# Redesigning a nanobody against a Rhodobacterales flavodoxin domain protein

The starting design is a nanobody of 112 residues, modelled against a flavodoxin domain protein from Rhodobacterales. Nothing here is measured in a lab: structures and outcomes alike come from computation.

Target sequence: MKGAIYFISKYGSTAQYANWIGNASGLPVRCVNNSNVDPMAYDFLVIASPVVFGKLLIGEWVKDNLAAIDGKPVIMVTVSGPQLDPDLDTWLGDSLPPELVSRMKHIALRGRRVFRNLTWYDRLMLRVEAMRARDQSARKEKLEDFDFVDKSCIYPVENLAREMQLSKAAHPHILS

Starting nanobody: EVQLVESGGGLVQAGGSLRLSCVASGIIFSLFHMAWYRQPPGNERDWVATIYAGITKYADSVKGRFTVSRDNAKNTLYLQMNSLEPEDTATYYCWDNTFDIWGQGTLVTVSS

Backbone model:
């Protein structure tokens, strides 16, 4: 099957992962803000987005392009904080159309934060979230810088993309 | 490498309860969409329950008796089985949609 990577990035981590996946898989890499190529041109999609304040940033683009995405295999790649948030599942369900959520494959990757490089609004919102934390350790963690961007973490996405590239339409994986 | 390991199976009297666990081991990137299946002796593997995005779905034969849940902090999927019947006797399997992987199974035997 013929595929492509569509991504949105706010602070660079998602773009870095998208480019690494593109180089490893040979898939074209499309920034949704800069690309006119309709997803209809492809048989499967890799869709990559940061999670920002409980929302998947690419959610509106997915909604606007649902006719082109509908019925296609999708690998959804999320980029977020240092640990898997227990609410990530709910946030995906709230950000994306129910049909897509029920059938997509999902890989959660860890990103990077340099607090001083954030917009003033994002810094404010992190401080508000930190005030909601139940203990001092959780408060400090919400405001700390981190860098968990790791090229080796793309291997599951590369493997899934390779499986789809080699697959023919209507030939799902065998379940035993 | 990602592996799924089921546990909590055993022998139980009809009307009893069991809680199955499925622990994911290795480097874990997502356990977003998971399910429980069961294979009764001499039969095909049947769907039991599914969880994704906070949504739970159940086979009609287990509705009201079984509850699927997960603990993302522990990378663990659970199946709470109540009011067990002899027909629930099977090997229970955990499945992950993203990686299309199965555990080795845990045997549940319900005696009358």
């Amino acid at each position: 099957m013929k595929g492509a990577i569509y991504f949105i990035s706010k602070y660079g981590s998602t773009a870095q992962y998208a480019n690494w996946i593109g180089n490893a898989s040979g898939l074209p890499v499309r920034c949704v803000n800069n690309s006119n190529v309709d997803p209809m041109a492809y048989d499967f999609l890799v869709i990559a987005s940061p999670v920002v304040f409980g929302k998947l940033l690419i959610g509106e683009w997915v909604k606007d392009n649902l006719a082109a995405i509908d019925g296609k295999p999708v690998i959804m790649v999320t980029v977020s904080g240092p640990q898997l948030d227990p609410d990530l599942d709910t946030w995906l369900g709230d950000s994306l159309p129910p049909e897509l959520v029920s059938r997509m494959k999902h890989i959660a990757l860890r990103g990077r934060r340099v607090f001083r490089n954030l917009t003033w609004y994002d810094r404010l919102m992190l401080r508000v979230e930190a005030m909601r934390a139940r203990d001092q350790s959780a408060r400090k963690e919400k405001l700390e810088d981190f860098d968990f961007v790791d090229k080796s973490c793309i291997y599951p996405v590369e493997n899934l993309a390779r499986e789809m590239q080699l697959s023919k339409a209507a030939h799902p994986h065998i379940l035993s | 490498e990602v592996q799924l390991v089921e546990s909590g199976g055993g022998l139980v009297q009809a009307g009893g309860s069991l809680r199955l666990s499925c622990v994911a081991s290795g480097i874990i990137f997502s356990l977003f969409h998971m399910a429980w299946y069961r294979q009764p002796p001499g039969n095909e593997r049947d769907w039991v329950a599914t969880i994704y995005a906070g949504i739970t779905k159940y086979a009609d034969s287990v509705k009201g008796r079984f509850t699927v849940s997960r603990d993302n902090a522990k990378n663990t999927l659970y199946l709470q089985m109540n009011s067990l019947e002899p027909e629930d006797t099977a090997t229970y399997y955990c499945w992950d949609n993203t990686f299309d992987i199965w555990g080795q199974g845990t045997l549940v035997t319900v005696s009358s």

Numbering runs sequentially along each chain, not by an antibody scheme. The binder sits along the target strand that includes Lys105, His106 and Ile107, and against the helices beside it.

In the binder's CDR1, Phe29 lies against target Ile107, Cys153 and Pro156, while Ser30 hydrogen-bonds to target His106. Binder Phe32 nestles among target Asp89, Leu92, Val101, Met104 and His106, and binder His33 bonds to the backbone of target Ser102. From CDR2, Tyr52 covers target Val101 and Ser102. In CDR3, Asn97 and Thr98 hydrogen-bond along the target's Met104 to His106, and Phe99 rests on target Ile107 and Pro156. Framework Arg70 forms a salt bridge with target Asp89.

Each mutant is made from, and compared with, the best design so far, called the incumbent.

## Ser30Leu

What does leucine do in place of the binder's Ser30?

Ser30Leu is predicted to be neutral. The CDR1 serine's hydrogen bonds to target His106 disappear, while leucine reaches target Leu84 and binder Phe29 picks up target Ala108. The new nonpolar contacts may roughly repay the lost polar ones. The starting design remains the incumbent.

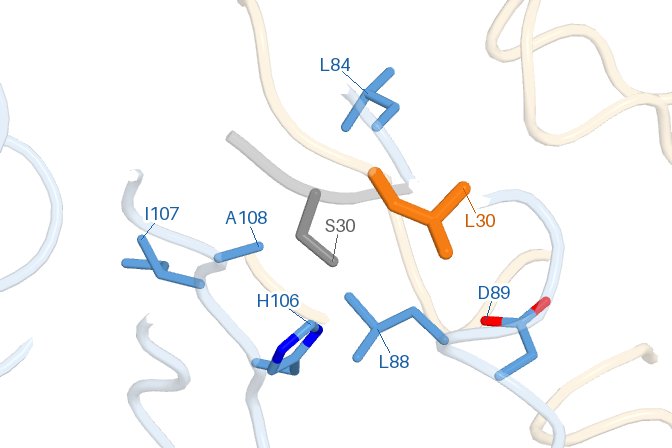
Ser30Leu near target Leu84, Asp89 and His106, with the old side chain gray, the new one orange and target residues blue. Throughout, dashed lines are the polar contacts of just the one model drawn; the text follows the consensus of the predictions, so the two can differ.

## Ser30Leu and Asn97Leu

What if Ser30Leu is paired with Asn97Leu in CDR3?

The pair is expected to enhance affinity and becomes the incumbent. Binder Leu30 leaves target His106 for Asp89. Binder Leu97 gives up the asparagine's hydrogen bonds to target Met104 and Lys105 and leans on Lys105, whose long hydrocarbon stem can suit a nonpolar neighbor. Binder Phe29 loses target Pro156. Since Ser30Leu alone changes little, Asn97Leu probably contributes, though it may need its partner.

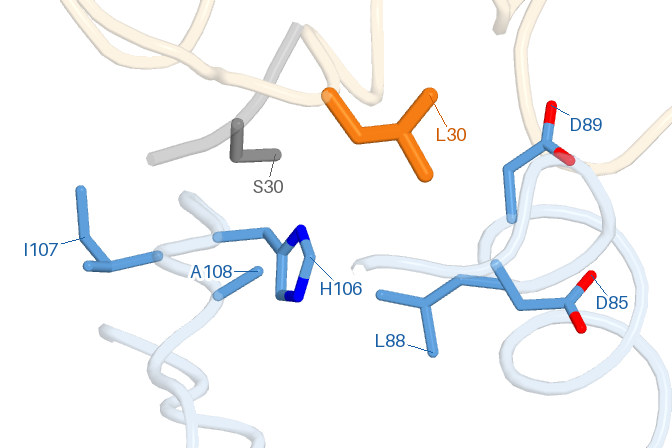
Ser30Leu in the double mutant, with target Leu88, Asp89 and His106.

## Ile28Thr

How does the binder respond to Ile28Thr in CDR1?

This replacement is predicted to be beneficial and is carried forward. Both side chains only graze target Leu84, but elsewhere binder Leu97 gains a backbone hydrogen bond to target Lys105. A more polar residue may suit this lightly engaged position, although its own contacts do not explain the gain.

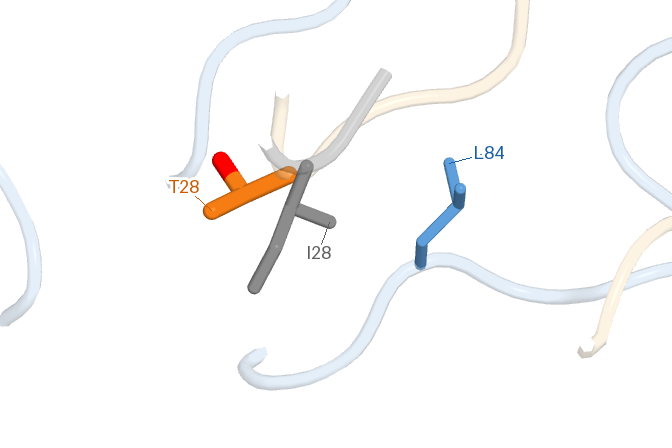
Ile28Thr beside target Leu84.

## Tyr52Asn

What follows from Tyr52Asn in the binder's CDR2?

A large loss of affinity is expected, and the incumbent stays. Tyrosine lays its ring over target Val101 and Ser102, whereas the mutant cannot be placed on the target with confidence. A small amide probably cannot replace that broad surface.

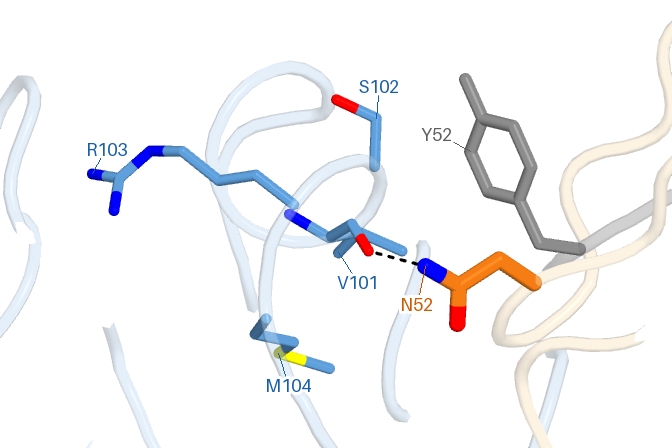
Tyr52Asn with target Val101, Ser102 and Arg103.

## Phe29Leu and Phe32Val

How does CDR1 fare with Phe29Leu and Phe32Val together?

The combination is predicted to be strongly deleterious and is dropped. In the incumbent, binder Phe29 contacts target Ile107 and Ala108, and binder Phe32 fills the patch around target Leu92, Val101 and Met104. No reliable binding arrangement emerges for the mutant. Smaller side chains may leave gaps, but either replacement could be responsible.

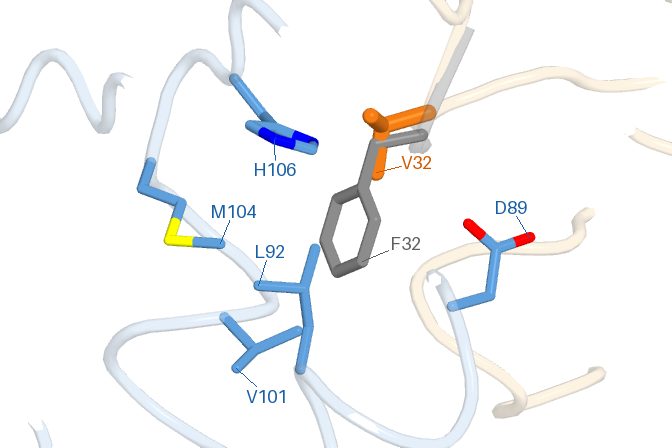
Phe32Val among target Asp89, Leu92, Val101, Met104 and His106.

## Thr28Asp

What does a negative charge, introduced by Thr28Asp, do to the binder?

Thr28Asp is expected to enhance affinity, making this mutant the incumbent. Where threonine only brushes target Leu84, aspartate forms a salt bridge with target Arg110. Pairing opposite charges plausibly turns a marginal CDR1 position into a useful one.

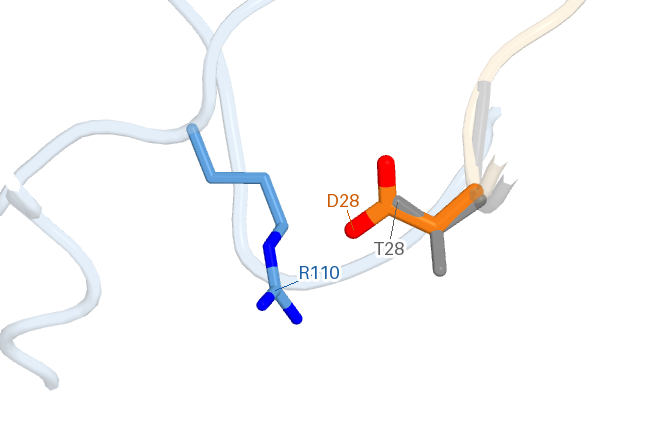
Thr28Asp with target Arg110.

## Leu30Ser

What happens when Leu30Ser restores the binder's original serine?

The reversal is predicted to reduce affinity sharply, so leucine stays. Leu30 contacts target Leu84 and Asp89, while serine scarcely reaches Leu84 and does not recover its bonds to target His106. Binder Leu97 also stops leaning on target Lys105. A choice that is neutral in the starting design thus matters here, perhaps because the other replacements have shifted how the loops sit.

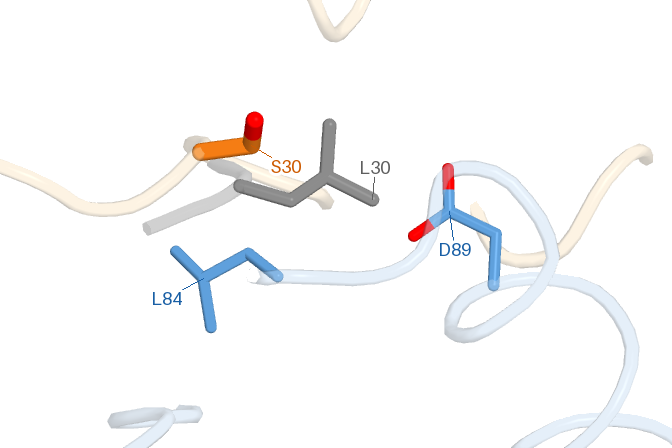
Leu30Ser with target Leu84 and Asp89.

## Ala53Leu

What is the effect of Ala53Leu in the binder's CDR2?

It is predicted to be highly deleterious and is not kept. Alanine lightly touches the target's helical residues Asp89, Gly93 and Val101; with leucine, the binder's placement becomes uncertain. There may be room for a methyl group and little more.

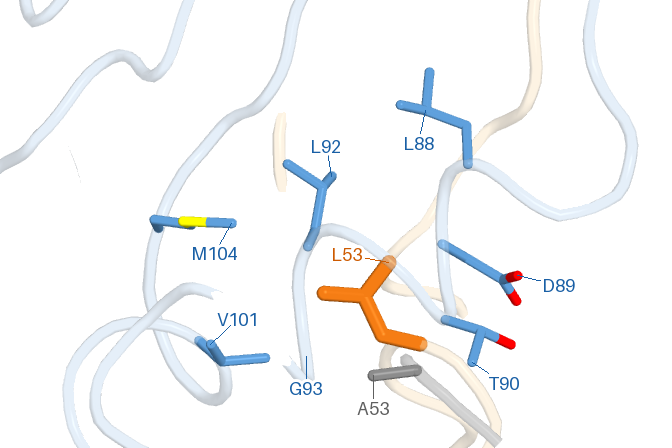
Ala53Leu laid onto the incumbent's pose, near target Asp89, Gly93 and Val101.

## Tyr52Leu

How does the binder fare with Tyr52Leu?

Affinity is expected to fall steeply, and tyrosine is retained. The ring's contact with target Val101 and Ser102 gives way to a complex with no dependable pose. As nonpolar leucine fares like polar asparagine, the site probably needs something specific to tyrosine, such as its size or flat shape.

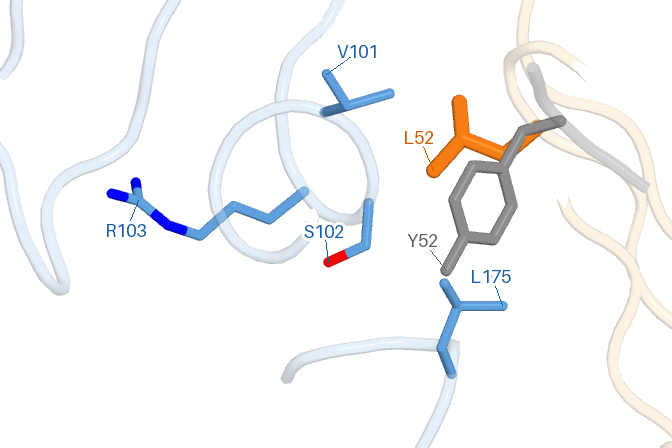
Tyr52Leu with target Val101, Ser102 and Arg103.

## Asp28Pro and Tyr52Ile

What comes of combining Asp28Pro in CDR1 with Tyr52Ile in CDR2?

Together they are predicted to be severely deleterious, leaving the incumbent unchanged. Proline removes the charge that pairs with target Arg110, isoleucine removes the ring over target Val101 and Ser102, and the mutant has no convincing fit. The result agrees with the other Tyr52 mutants, but the two effects cannot be separated.

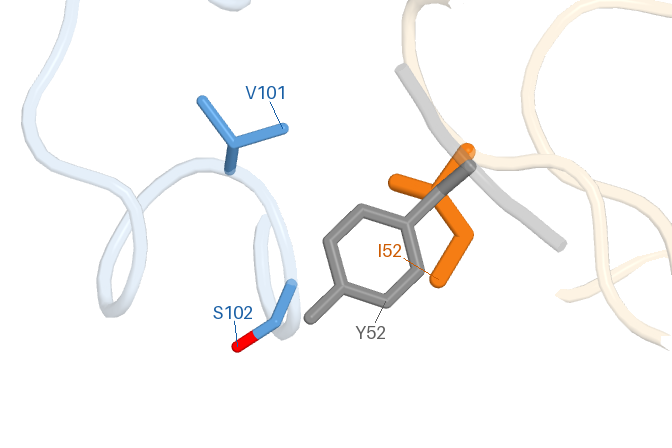
Tyr52Ile with target Val101 and Ser102.

## His33Tyr

What does His33Tyr change in the binder's CDR1?

This mutant is expected to reduce affinity greatly and is set aside. Histidine lies against target Ser102 and hydrogen-bonds to its backbone, while the tyrosine version cannot be docked reliably. Tyrosine is longer and carries its polar group farther out, so it probably cannot make that bond in the same space.

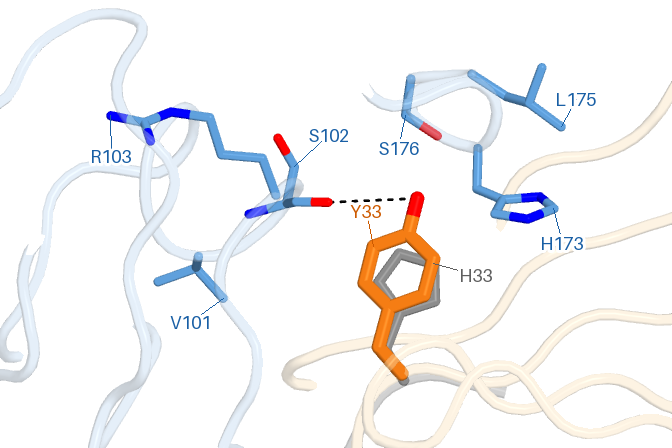
His33Tyr near target Val101, Ser102 and Arg103.

## Phe99Val

Where does Phe99Val, in CDR3, leave the binder?

The prediction is strongly deleterious, so the incumbent stands. Phenylalanine spans target Ile107 and Pro156, but valine keeps no consistent contact. The Asp28 salt bridge also goes, as do Leu30's contact with target Asp89 and Leu97's backbone bond to target Lys105. Such scattered losses suggest that the ring steadies the whole binder.

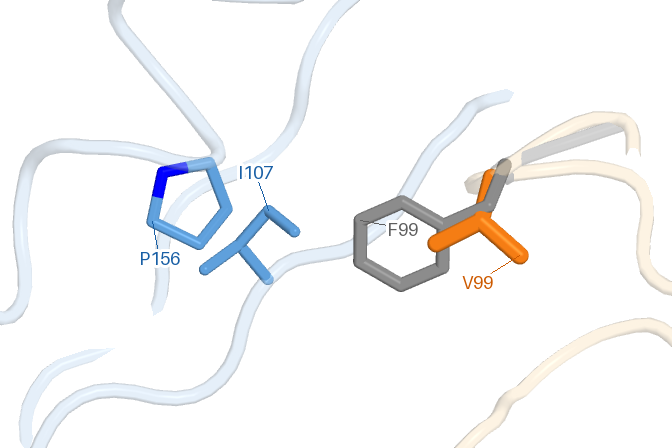
Phe99Val with target Ile107 and Pro156.

## Gly54Asp

What results from Gly54Asp in the binder's CDR2?

A major drop in affinity is expected, and glycine stays. It just touches target Asp89, whereas the mutant's position on the target is unresolved. Aspartate would bring like charges together, and the loop may also need glycine's backbone freedom.

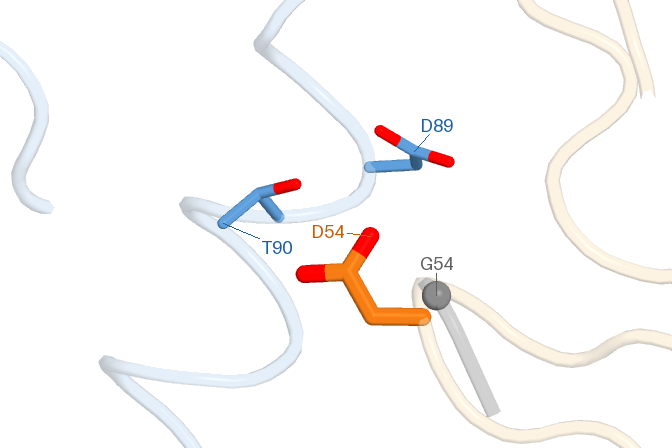
Gly54Asp laid onto the incumbent's pose, with target Asp89 and Thr90.

## Leu30Met

How does Leu30Met compare with the incumbent?

It is predicted to be neutral and is not adopted. Methionine keeps the contact with target Asp89 and trades target Leu84 for Leu88, while binder Thr98 gains target Ile107. Here the position seems to accept either sizeable nonpolar side chain.

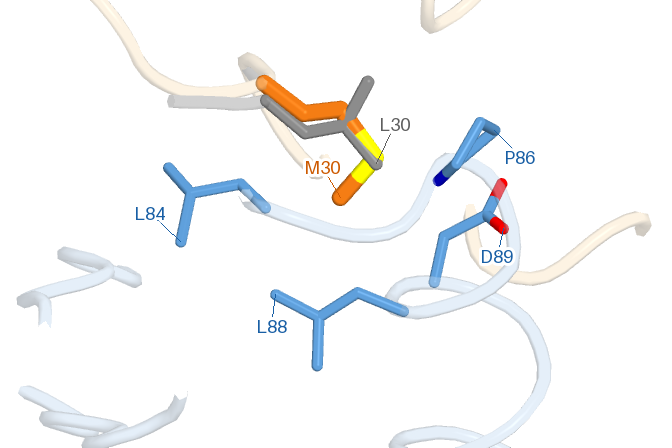
Leu30Met among target Leu84, Pro86, Leu88 and Asp89.

## Thr98Met

What does Thr98Met do in the binder's CDR3?

It is expected to reduce affinity drastically and is discarded. Threonine sits against target Lys105, bonds to it through its own backbone, and also hydrogen-bonds to the backbone of target His106. The mutant finds no trustworthy pose. Methionine is longer and has no hydroxyl, which may spoil this close fit along the strand.

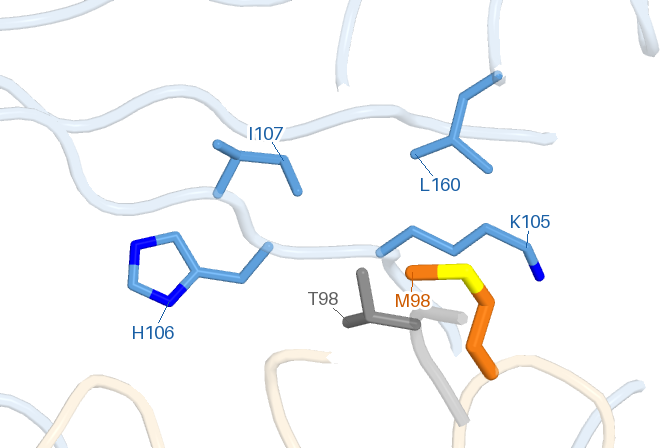
Thr98Met with target Lys105, His106, Ile107 and Leu160.

## Phe32Trp and Leu97Ile

What happens with Phe32Trp in CDR1 and Leu97Ile in CDR3?

The pair is predicted to be very deleterious, and neither is kept. In the incumbent, Phe32 sits among target Leu92, Val101 and Met104, and Leu97 holds target Lys105; the mutant's binding mode is unclear. Tryptophan may be too large, or isoleucine's branch near the backbone may disturb CDR3, but neither is tested alone.

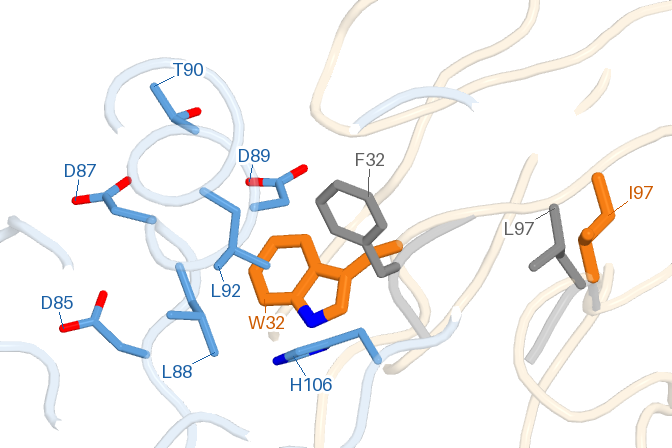
Phe32Trp and Leu97Ile laid onto the incumbent's pose, with target Asp89, Leu92 and His106.

## Phe99Tyr

What does the added hydroxyl of Phe99Tyr do to the binder?

Phe99Tyr is expected to reduce affinity, though less than valine does, and phenylalanine stays. Tyrosine keeps target Ile107 but loses Pro156. Binder Thr98 gains target Ile107, while Phe29 loses it and Leu97 loses its hold on target Lys105. The hydroxyl may displace the ring from a nonpolar seat.

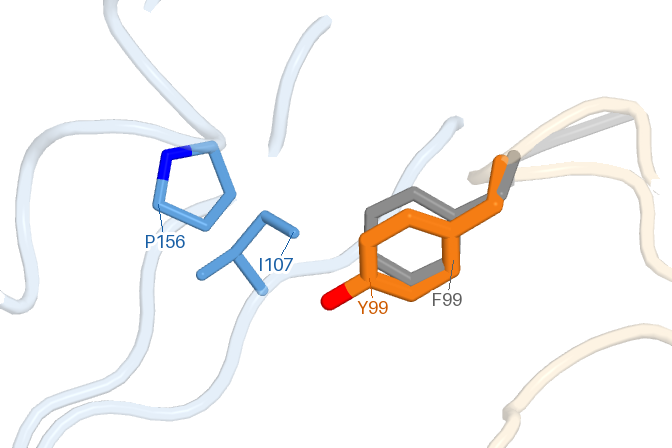
Phe99Tyr with target Ile107 and Pro156.

## The final design

The best design overall is the Thr28Asp mutant, which differs from the start by Ile28Asp, Ser30Leu and Asn97Leu. It is predicted to bind far better than the start, with a confidently modelled interface. In it, framework Asn72 hydrogen-bonds to target Asp89 and the backbone of target Pro86, and the Arg70 salt bridge no longer appears.

Final nanobody: EVQLVESGGGLVQAGGSLRLSCVASGIDFLLFHMAWYRQPPGNERDWVATIYAGITKYADSVKGRFTVSRDNAKNTLYLQMNSLEPEDTATYYCWDLTFDIWGQGTLVTVSS

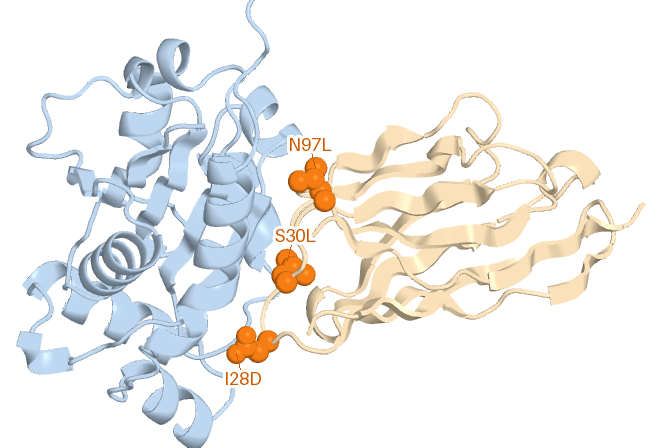
The whole final complex, with the target pale blue, the binder pale orange and side chains that differ from the start as orange spheres.

## What this target wants from a binder

The predictions favor aromatic rings on the target's nonpolar patches: binder Tyr52 over target Val101 and Ser102, and binder Phe99 across target Ile107 and Pro156. Binder Phe29 and Phe32 also look worth keeping, although they are only changed in double mutants.

Around these rings, the favored binder has aspartate at 28 to meet target Arg110, leucine or methionine at 30 beside target Asp89, and leucine at 97 against target Lys105. Its His33 and Thr98 supply hydrogen bonds to the target's backbone at Ser102 and His106.

The predictions argue against losing the rings at binder positions 52 and 99, adding a hydroxyl at 99, or returning to serine at 30 once the other replacements are in place. They also disfavor longer side chains at 33 and 98, bulk at 53, and an acidic residue at 54, next to target Asp89.